Exploring an antibody interface with a Listeria VRR-NUC protein

The surface this antibody Fv covers on its target, a VRR-NUC domain-containing protein from Listeria, is built from two helices, a stretch of largely hydrophobic sheet and the neighboring loops, with charged side chains scattered around it. All structures here are computed, and every verdict on binding comes from a prediction of the interface rather than from a measurement.

Target sequence: MKENDIENYLIREVKKRKGVCLKWVSPGNSGVPDRIVMNQKADFFIELKKPGEEPSPLQKFWIRKLTDLNKLVFVIDSKEGVDVFIRDVFSR

Starting design: VH: EVQLVQSGAEVKKPGSSVKVSCKASGYTFTYDYMHWVRQAPGQGLEWIGEIDISDGDTNYNQKFKDRATLTVDKSTSTAYMELSSLRSEDTAVYYCARGRSGITIIFIFAIWGQGTLVTVSS VL: DIQMTQSPSSVSASVGDRVTITCKASQGVSNNLAWYQQKPGKSPKLLIYAGFIRASGVPSRFSDSGSGTDFTLTISSLQPEDFATYFCQQYDSSTITFGGGTKVEIK

Folding the sequences together gives this model.
Amino acid sequence: MKENDIENYLIREVKKRKGVCLKWVSPGNSGVPDRIVMNQKADFFIELKKPGEEPSPLQKFWIRKLTDLNKLVFVIDSKEGVDVFIRDVFSR
Amino acid sequence: EVQLVQSGAEVKKPGSSVKVSCKASGYTFTYDYMHWVRQAPGQGLEWIGEIDISDGDTNYNQKFKDRATLTVDKSTSTAYMELSSLRSEDTAVYYCARGRSGITIIFIFAIWGQGTLVTVSS
Amino acid sequence: DIQMTQSPSSVSASVGDRVTITCKASQGVSNNLAWYQQKPGKSPKLLIYAGFIRASGVPSRFSDSGSGTDFTLTISSLQPEDFATYFCQQYDSSTITFGGGTKVEIK
């Protein structure tokens, strides 16, 4: 399963729940999470990986840094992971 | 479905070492941390440390830094916690724990092993 | 290290009661807080994380509130399966610490 397939699934499932799923690009700051998901409760930073792929050292730095800044950071490597994320953060 | 199955109970003498295993099944190795937490009888939970499953980097509670060693063997999907220079106050149930299958939020414990009782007595 | 102080240490309650458990951090932990349920002889079970997110499969009667230093776990209508010990956990610093636990007992 390709990372793009997981990303497209995430985008679709968030859109179904009237959330926002935007690509995050930070020029000059390699390794930031791929997506920001937003709903009425919070903003969620999403790092997407294909199964078995490890984050780079720079990606790990940003995951830790954002977590230390009280940001909600999720690393997702499967459609099943997307389903868990959606159920957790979009449940009523 | 991810399961963590730990090695069996152990009885140890003061001054010896113990090595508890934690075998994971039902998942592909991905970015995640394996945490070790202990619980003395009738007491609360105490975090020992963590190991990044992907690269073996460790972070220890300062209390245990000189006596605890966390390792992982990717070929067998098994994590290990070794505690040396055992004392009676190390008597506890030792747990391995990690995040969820296919989704990681570092430092939360969604999946726990069944626990391993380590008894330290003369 | 961030100390987590839970209160009360125990509470006696009946089925149907509203139960509240508080957790106070020695310094701000923002929303880097989780709650666990533990039954005797069993491993802890994750209930709530990130200060407000209920884990999948956890009944809606479990909720929390608060941020920074003061957090509350609420069970809106206690069920027989909810008699257990509850722990908070902070993960704001590099050293994870837990509250001392709150035992919810049948009255």

Numbering runs sequentially along each chain, not by an antibody scheme. Binder residues and edits are marked VH or VL, and unmarked residues belong to the target. Each variant is made from and compared with the parent, the best design up to that point.

1. What does VH T28S/G102T do? The predicted effect is neutral, and the parent stays. VH T28 only grazes G52, so serine has little contact to lose. In CDR-H3, VH G102 makes a backbone hydrogen bond with D77, which threonine trades for light contacts around D77 and G81. The pair of edits appears to be tolerated even without that bond.

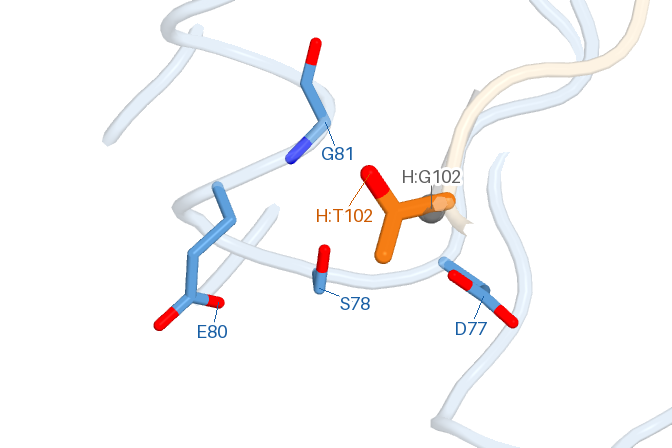
VH G102T near D77, S78, E80 and G81, with the old side chain gray, the new one orange and target residues blue. The close-ups each come from a single predicted structure, whose polar contacts are dashed; the text counts only contacts that most of the models share.

2. How does VH I106V fare together with VL S30D/A50G? Computed binding holds about level, and the edits are not kept. The shorter valine gives up packing against R64 and T67, while VL D30 adds a hydrogen bond to N70. VL position 50 just brushes L72 either way. A loss and a gain may be cancelling.

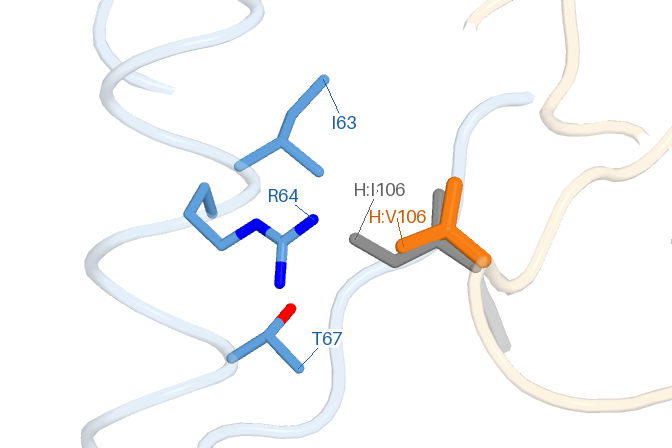
VH I106V with target residues I63, R64 and T67.

3. What follows from VH G102A/F107E? This pair is expected to hurt badly and is dropped. In the parent, VH G102 bonds to the D77 backbone and VH F107 lies against R64 and T67. The variant cannot be placed reliably on the target, so there are no new contacts to interpret, and neither edit can be singled out.

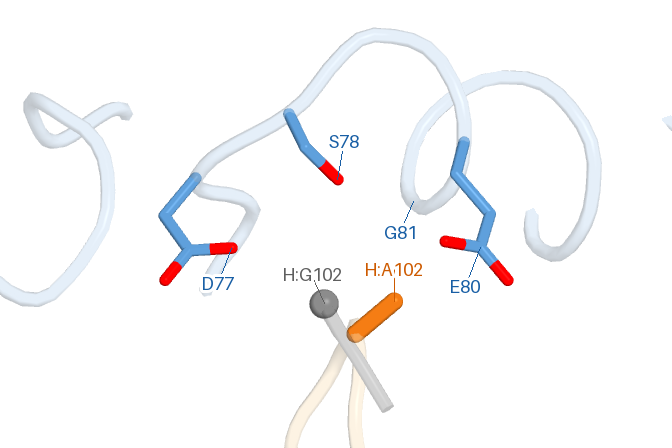
VH G102A with target residues D77, S78, E80 and G81.

4. What about VH F29S, in CDR-H1? Computed binding goes up, and this variant becomes the parent. The phenylalanine has no lasting contact with the target, and serine only skims G52 and D77, while VH I103 loses its packing against I76. These contacts do not explain the gain, though a small polar residue might let the loop settle differently.

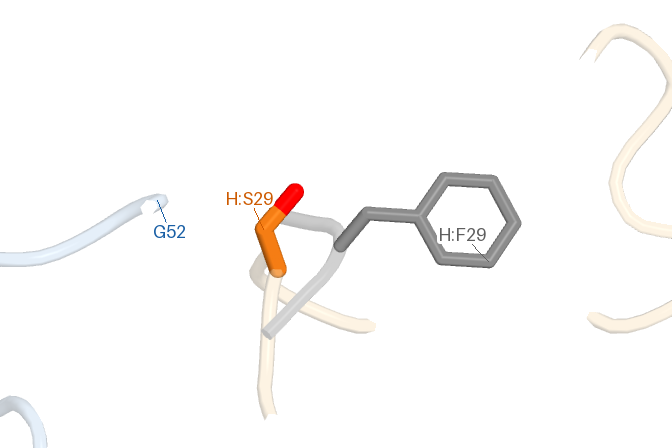
VH F29S beside target residue G52.

5. Does VH T30H/R100K/I106V change anything? The predicted effect is negative, so the parent stands. Histidine settles against G52, and lysine preserves the arginine's packing with V84 and salt bridge to D88. Valine again loosens contact with R64 and T67, but it also appears in a neutral variant, so the cost cannot be assigned to it alone.

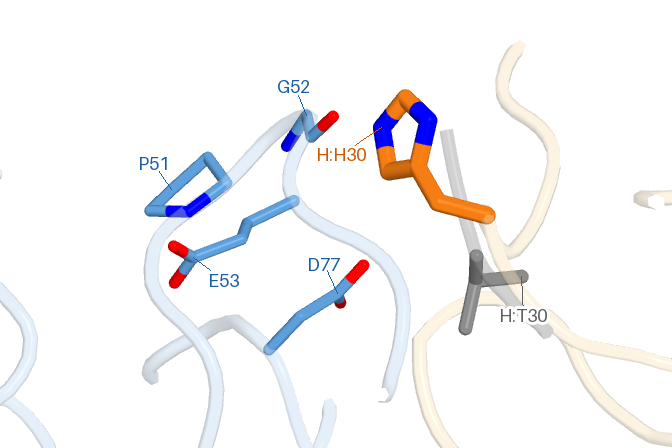
VH T30H near target residues P51, G52, E53 and D77.

6. How does the interface respond to VL N31Y/N32Q? The pair is predicted to be beneficial, and both CDR-L1 edits are carried forward. VL N31 makes no stable contact, whereas tyrosine rests against A42 and L72 and bonds to N70 through its backbone. The longer VL Q32 retains a hydrogen bond to N70 and reaches the backbone of T67 and K71. Added packing and polar reach could both contribute.

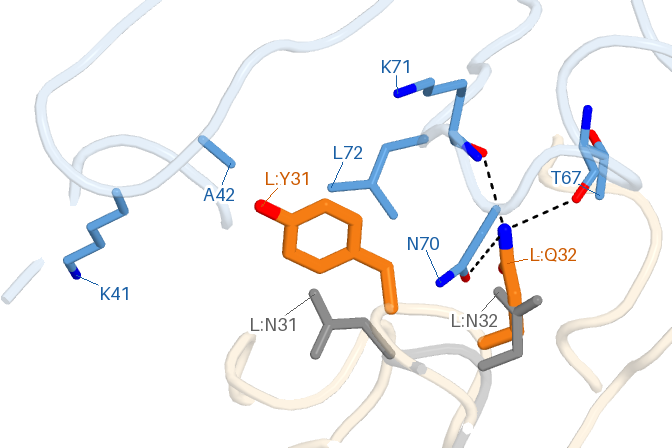
VL N31Y/N32Q with target residues A42, T67, N70, K71 and L72.

7. What happens with VH I106P/F107Y/F109A, all in CDR-H3? Together they are expected to help, and the variant takes over as parent. Proline keeps contact with T67 but leaves R64. Tyrosine lies against both and hydrogen-bonds to R64 and D68, which a phenylalanine side chain cannot do. VH position 109 has no steady contact before or after. The new hydroxyl and a stiffer loop are plausible causes, but neither is isolated.

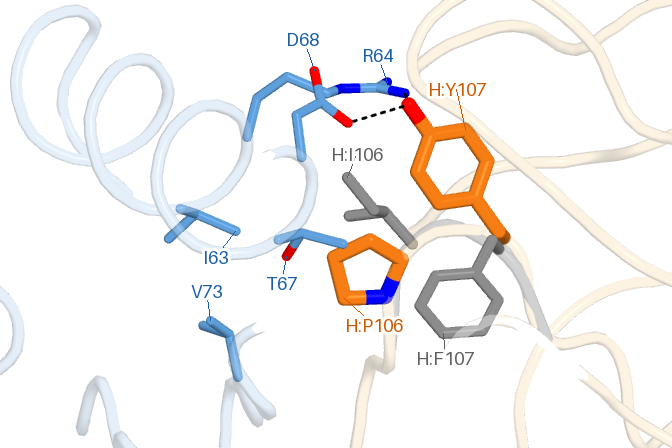
VH I106P/F107Y with target residues I63, R64, T67, D68 and V73.

8. Where does VH P106E lead? Computed binding goes down, and proline stays. Glutamate forms a salt bridge with R64, but the proline's contact with T67 goes, as does the packing of VH Y33 against R64. Since VH E50 already pairs with that arginine, another acid may add too little to repay the disturbance.

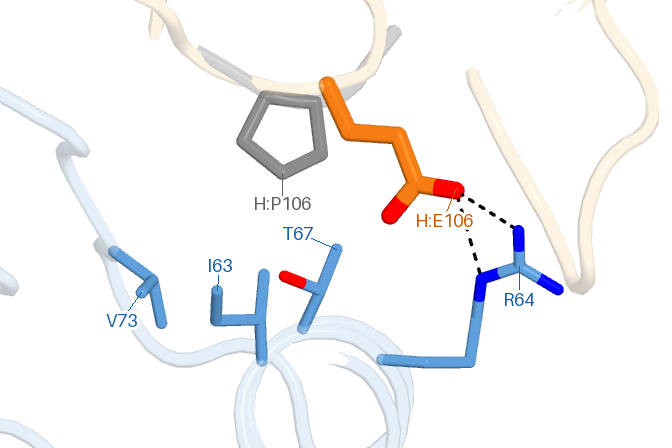
VH P106E among target residues I63, R64, T67 and V73.

9. What is the effect of the framework edit VL Y49V? It is predicted to be strongly deleterious and is discarded. The tyrosine sits against F74 and D88 and hydrogen-bonds to D88, while valine makes no lasting contact. VL Y31 also loses its hold on N70. This position seems to need the reach of the ring, its hydroxyl, or both.

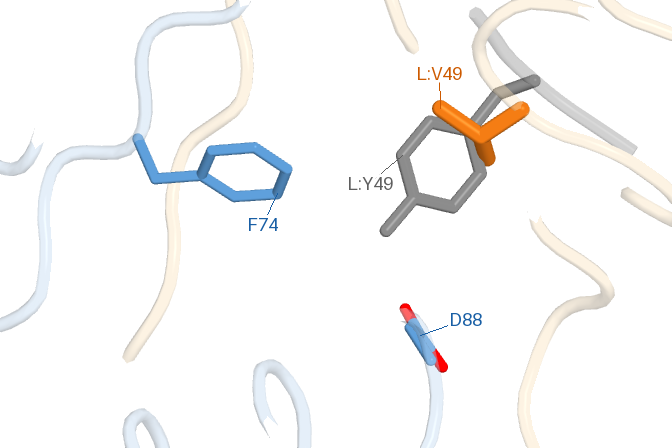
VL Y49V with target residues F74 and D88.

10. How does VH Y33Q compare with the parent? It is expected to hurt, so tyrosine is retained. VH Y33 both leans against R64 and hydrogen-bonds to it. Glutamine does neither, and new hydrogen bonds elsewhere in CDR-H1 do not make up the difference. A broad aromatic ring probably suits the arginine better than a flexible amide.

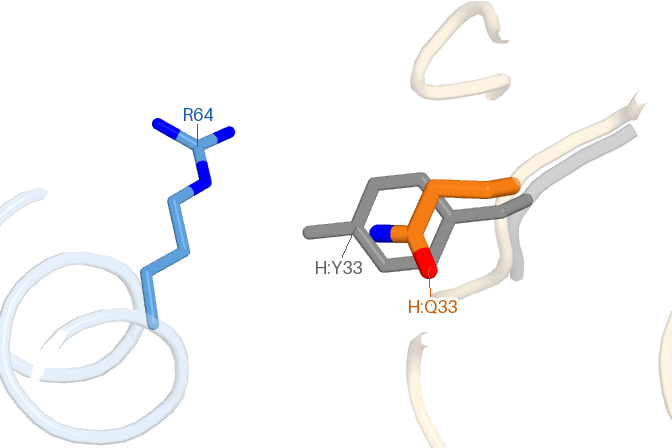
VH Y33Q beside target residue R64.

11. What comes of reversing a charge with VL D92K? The edit is predicted to be neutral and is not adopted. The CDR-L3 aspartate has no stable target contact, and lysine only brushes D68. Such a glancing approach between opposite charges apparently counts for little.

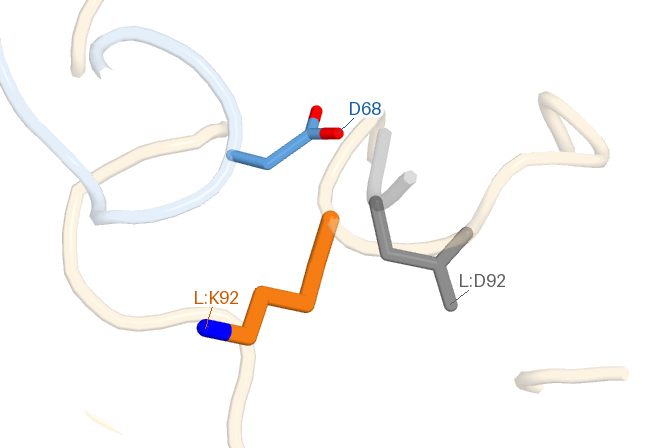
VL D92K beside target residue D68.

12. And VH T28Q/D52Y? Computed binding falls sharply, leaving the parent in place. VH D52, in CDR-H2, forms a salt bridge with K60. Tyrosine rests against that lysine and hydrogen-bonds to E54, but supplies no charge. VH Q28 gives up only a faint contact with G52, so the lost salt bridge is the likelier cause, although the edits are not tested separately.

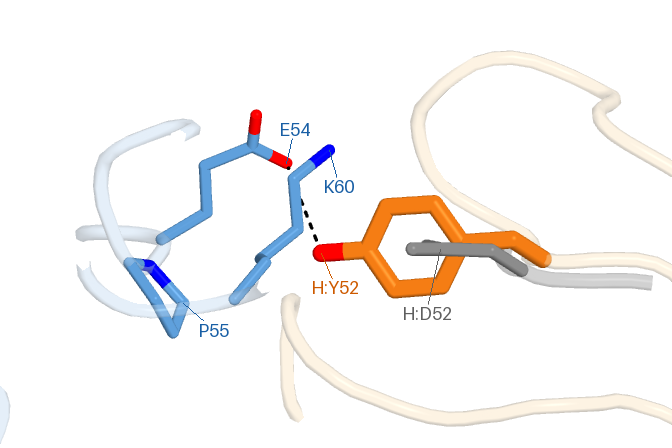
VH D52Y with target residues E54, P55 and K60.

13. What does VH T104I bring? The predicted effect is negative, and threonine remains. The backbone hydrogen bond with V75 survives, but VH I103 loses its packing against I76, and VH P106 against T67. The bulkier, nonpolar side chain may shift the loop enough to unseat its neighbors.

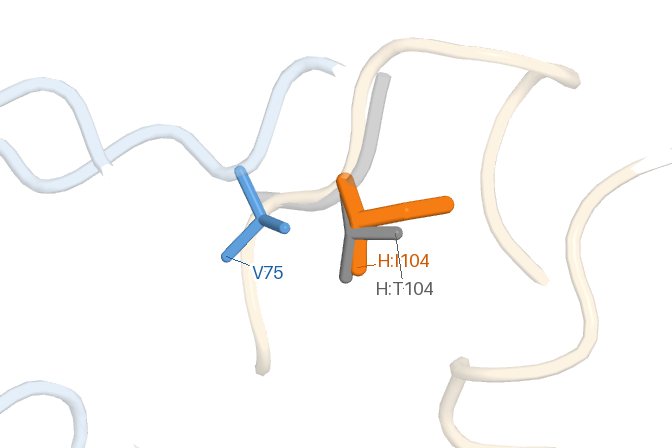
VH T104I beside target residue V75.

14. How does VH S29R/G102N turn out? It is expected to hurt considerably and is set aside. In this parent, both positions hydrogen-bond to D77, and both bonds disappear. Arginine merely grazes D77 despite its complementary charge, asparagine lies against E80, and VH I103 loses F85. The larger residues may fit poorly here, though their shares of the loss are unknown.

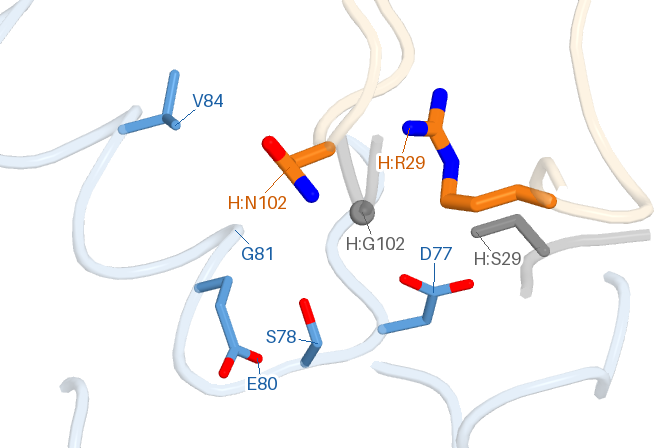
VH S29R/G102N near target residues D77, S78, E80, G81 and V84.

15. What results from VH Y33P/D52E? The pair is predicted to be highly deleterious, and neither edit is kept. Proline loses the tyrosine's packing and hydrogen bond with R64. Glutamate retains the aspartate's charge yet scarcely meets K60, which suggests that the salt bridge depends on geometry too. Either the longer acid or a loop reshaped by proline could upset it.

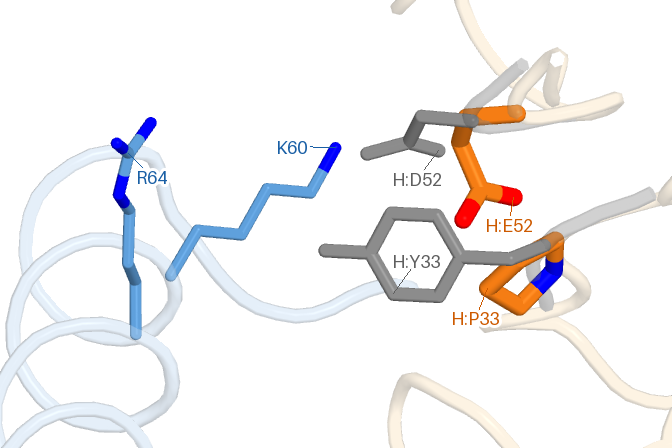
VH Y33P/D52E with target residues K60 and R64.

16. What if VH T104I comes with VL S93Y? Computed binding goes down, and the parent is unchanged. VL position 93 only skims D68, whether serine or tyrosine. Isoleucine keeps the V75 backbone bond, while its neighbors lose the same packing against I76 and T67 as with VH T104I alone. That edit probably accounts for the result.

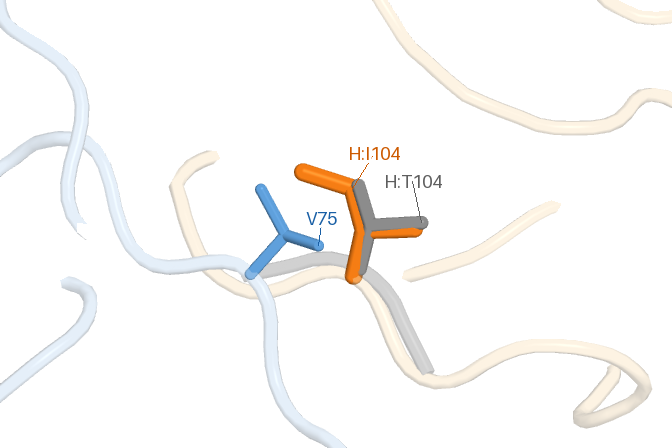
VH T104I shown with target residue V75.

17. What does VH G102D do? The predicted effect is strongly negative, and glycine stays. Aspartate lies against V84, but the backbone bond with D77 is lost, along with the VH S29 bond to D77 and the VH I103 contact with F85. Threonine loses the same backbone bond in an earlier, neutral variant, so neither that loss nor added size is a full explanation. An acid near D77 and E80 may be repelled, displacing the loop.

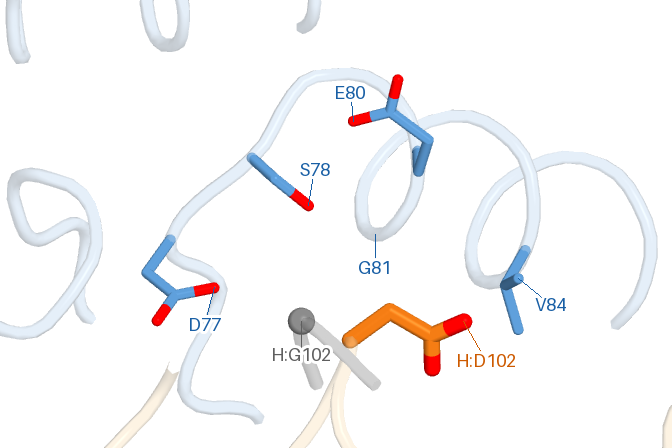
VH G102D near target residues D77, S78, E80, G81 and V84.

The best design overall is variant 7, which carries VH F29S/I106P/F107Y/F109A and VL N31Y/N32Q. Its predicted binding is far better than that of the starting design.

Final design: VH: EVQLVQSGAEVKKPGSSVKVSCKASGYTSTYDYMHWVRQAPGQGLEWIGEIDISDGDTNYNQKFKDRATLTVDKSTSTAYMELSSLRSEDTAVYYCARGRSGITIPYIAAIWGQGTLVTVSS VL: DIQMTQSPSSVSASVGDRVTITCKASQGVSYQLAWYQQKPGKSPKLLIYAGFIRASGVPSRFSDSGSGTDFTLTISSLQPEDFATYFCQQYDSSTITFGGGTKVEIK

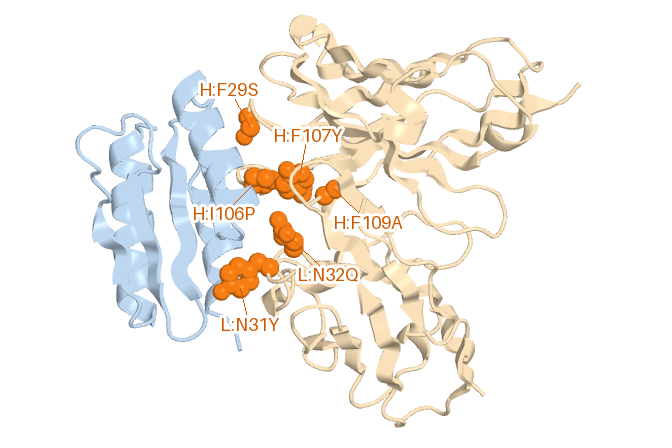
The whole final complex, with the target pale blue, the binder pale orange and side chains that differ from the start as orange spheres.

What, then, does this target want from a binder? The predictions favor a CDR-H3 whose backbone pairs with V75 and D77 through VH T104 and VH G102. Alongside these bonds, hydrophobic VH I103 sits among F74, I76, V84 and F85, and VH I105 also covers F74.

On the helix bearing K60 and R64, they favor well-placed acids and tyrosines. VH D52 and VH D55 pair with K60, and VH E50 with R64, while VH Y33 and VH Y107 offer R64 both packing and hydrogen bonds, with VH P106 against T67. On the other helix, D88 is met by VL Y49, VL S56 and the positive charge of VH R100. Toward the edges, the predictions prefer serine to phenylalanine at VH position 29, and favor the VL Y31 and VL Q32 pair near N70 and L72.

They argue against replacing VL Y49 or VH Y33 with smaller side chains, disturbing the VH D52 salt bridge, putting isoleucine at VH position 104, or adding acids at VH positions 102 and 106. Even a new salt bridge can lower predicted binding when existing packing is lost with it.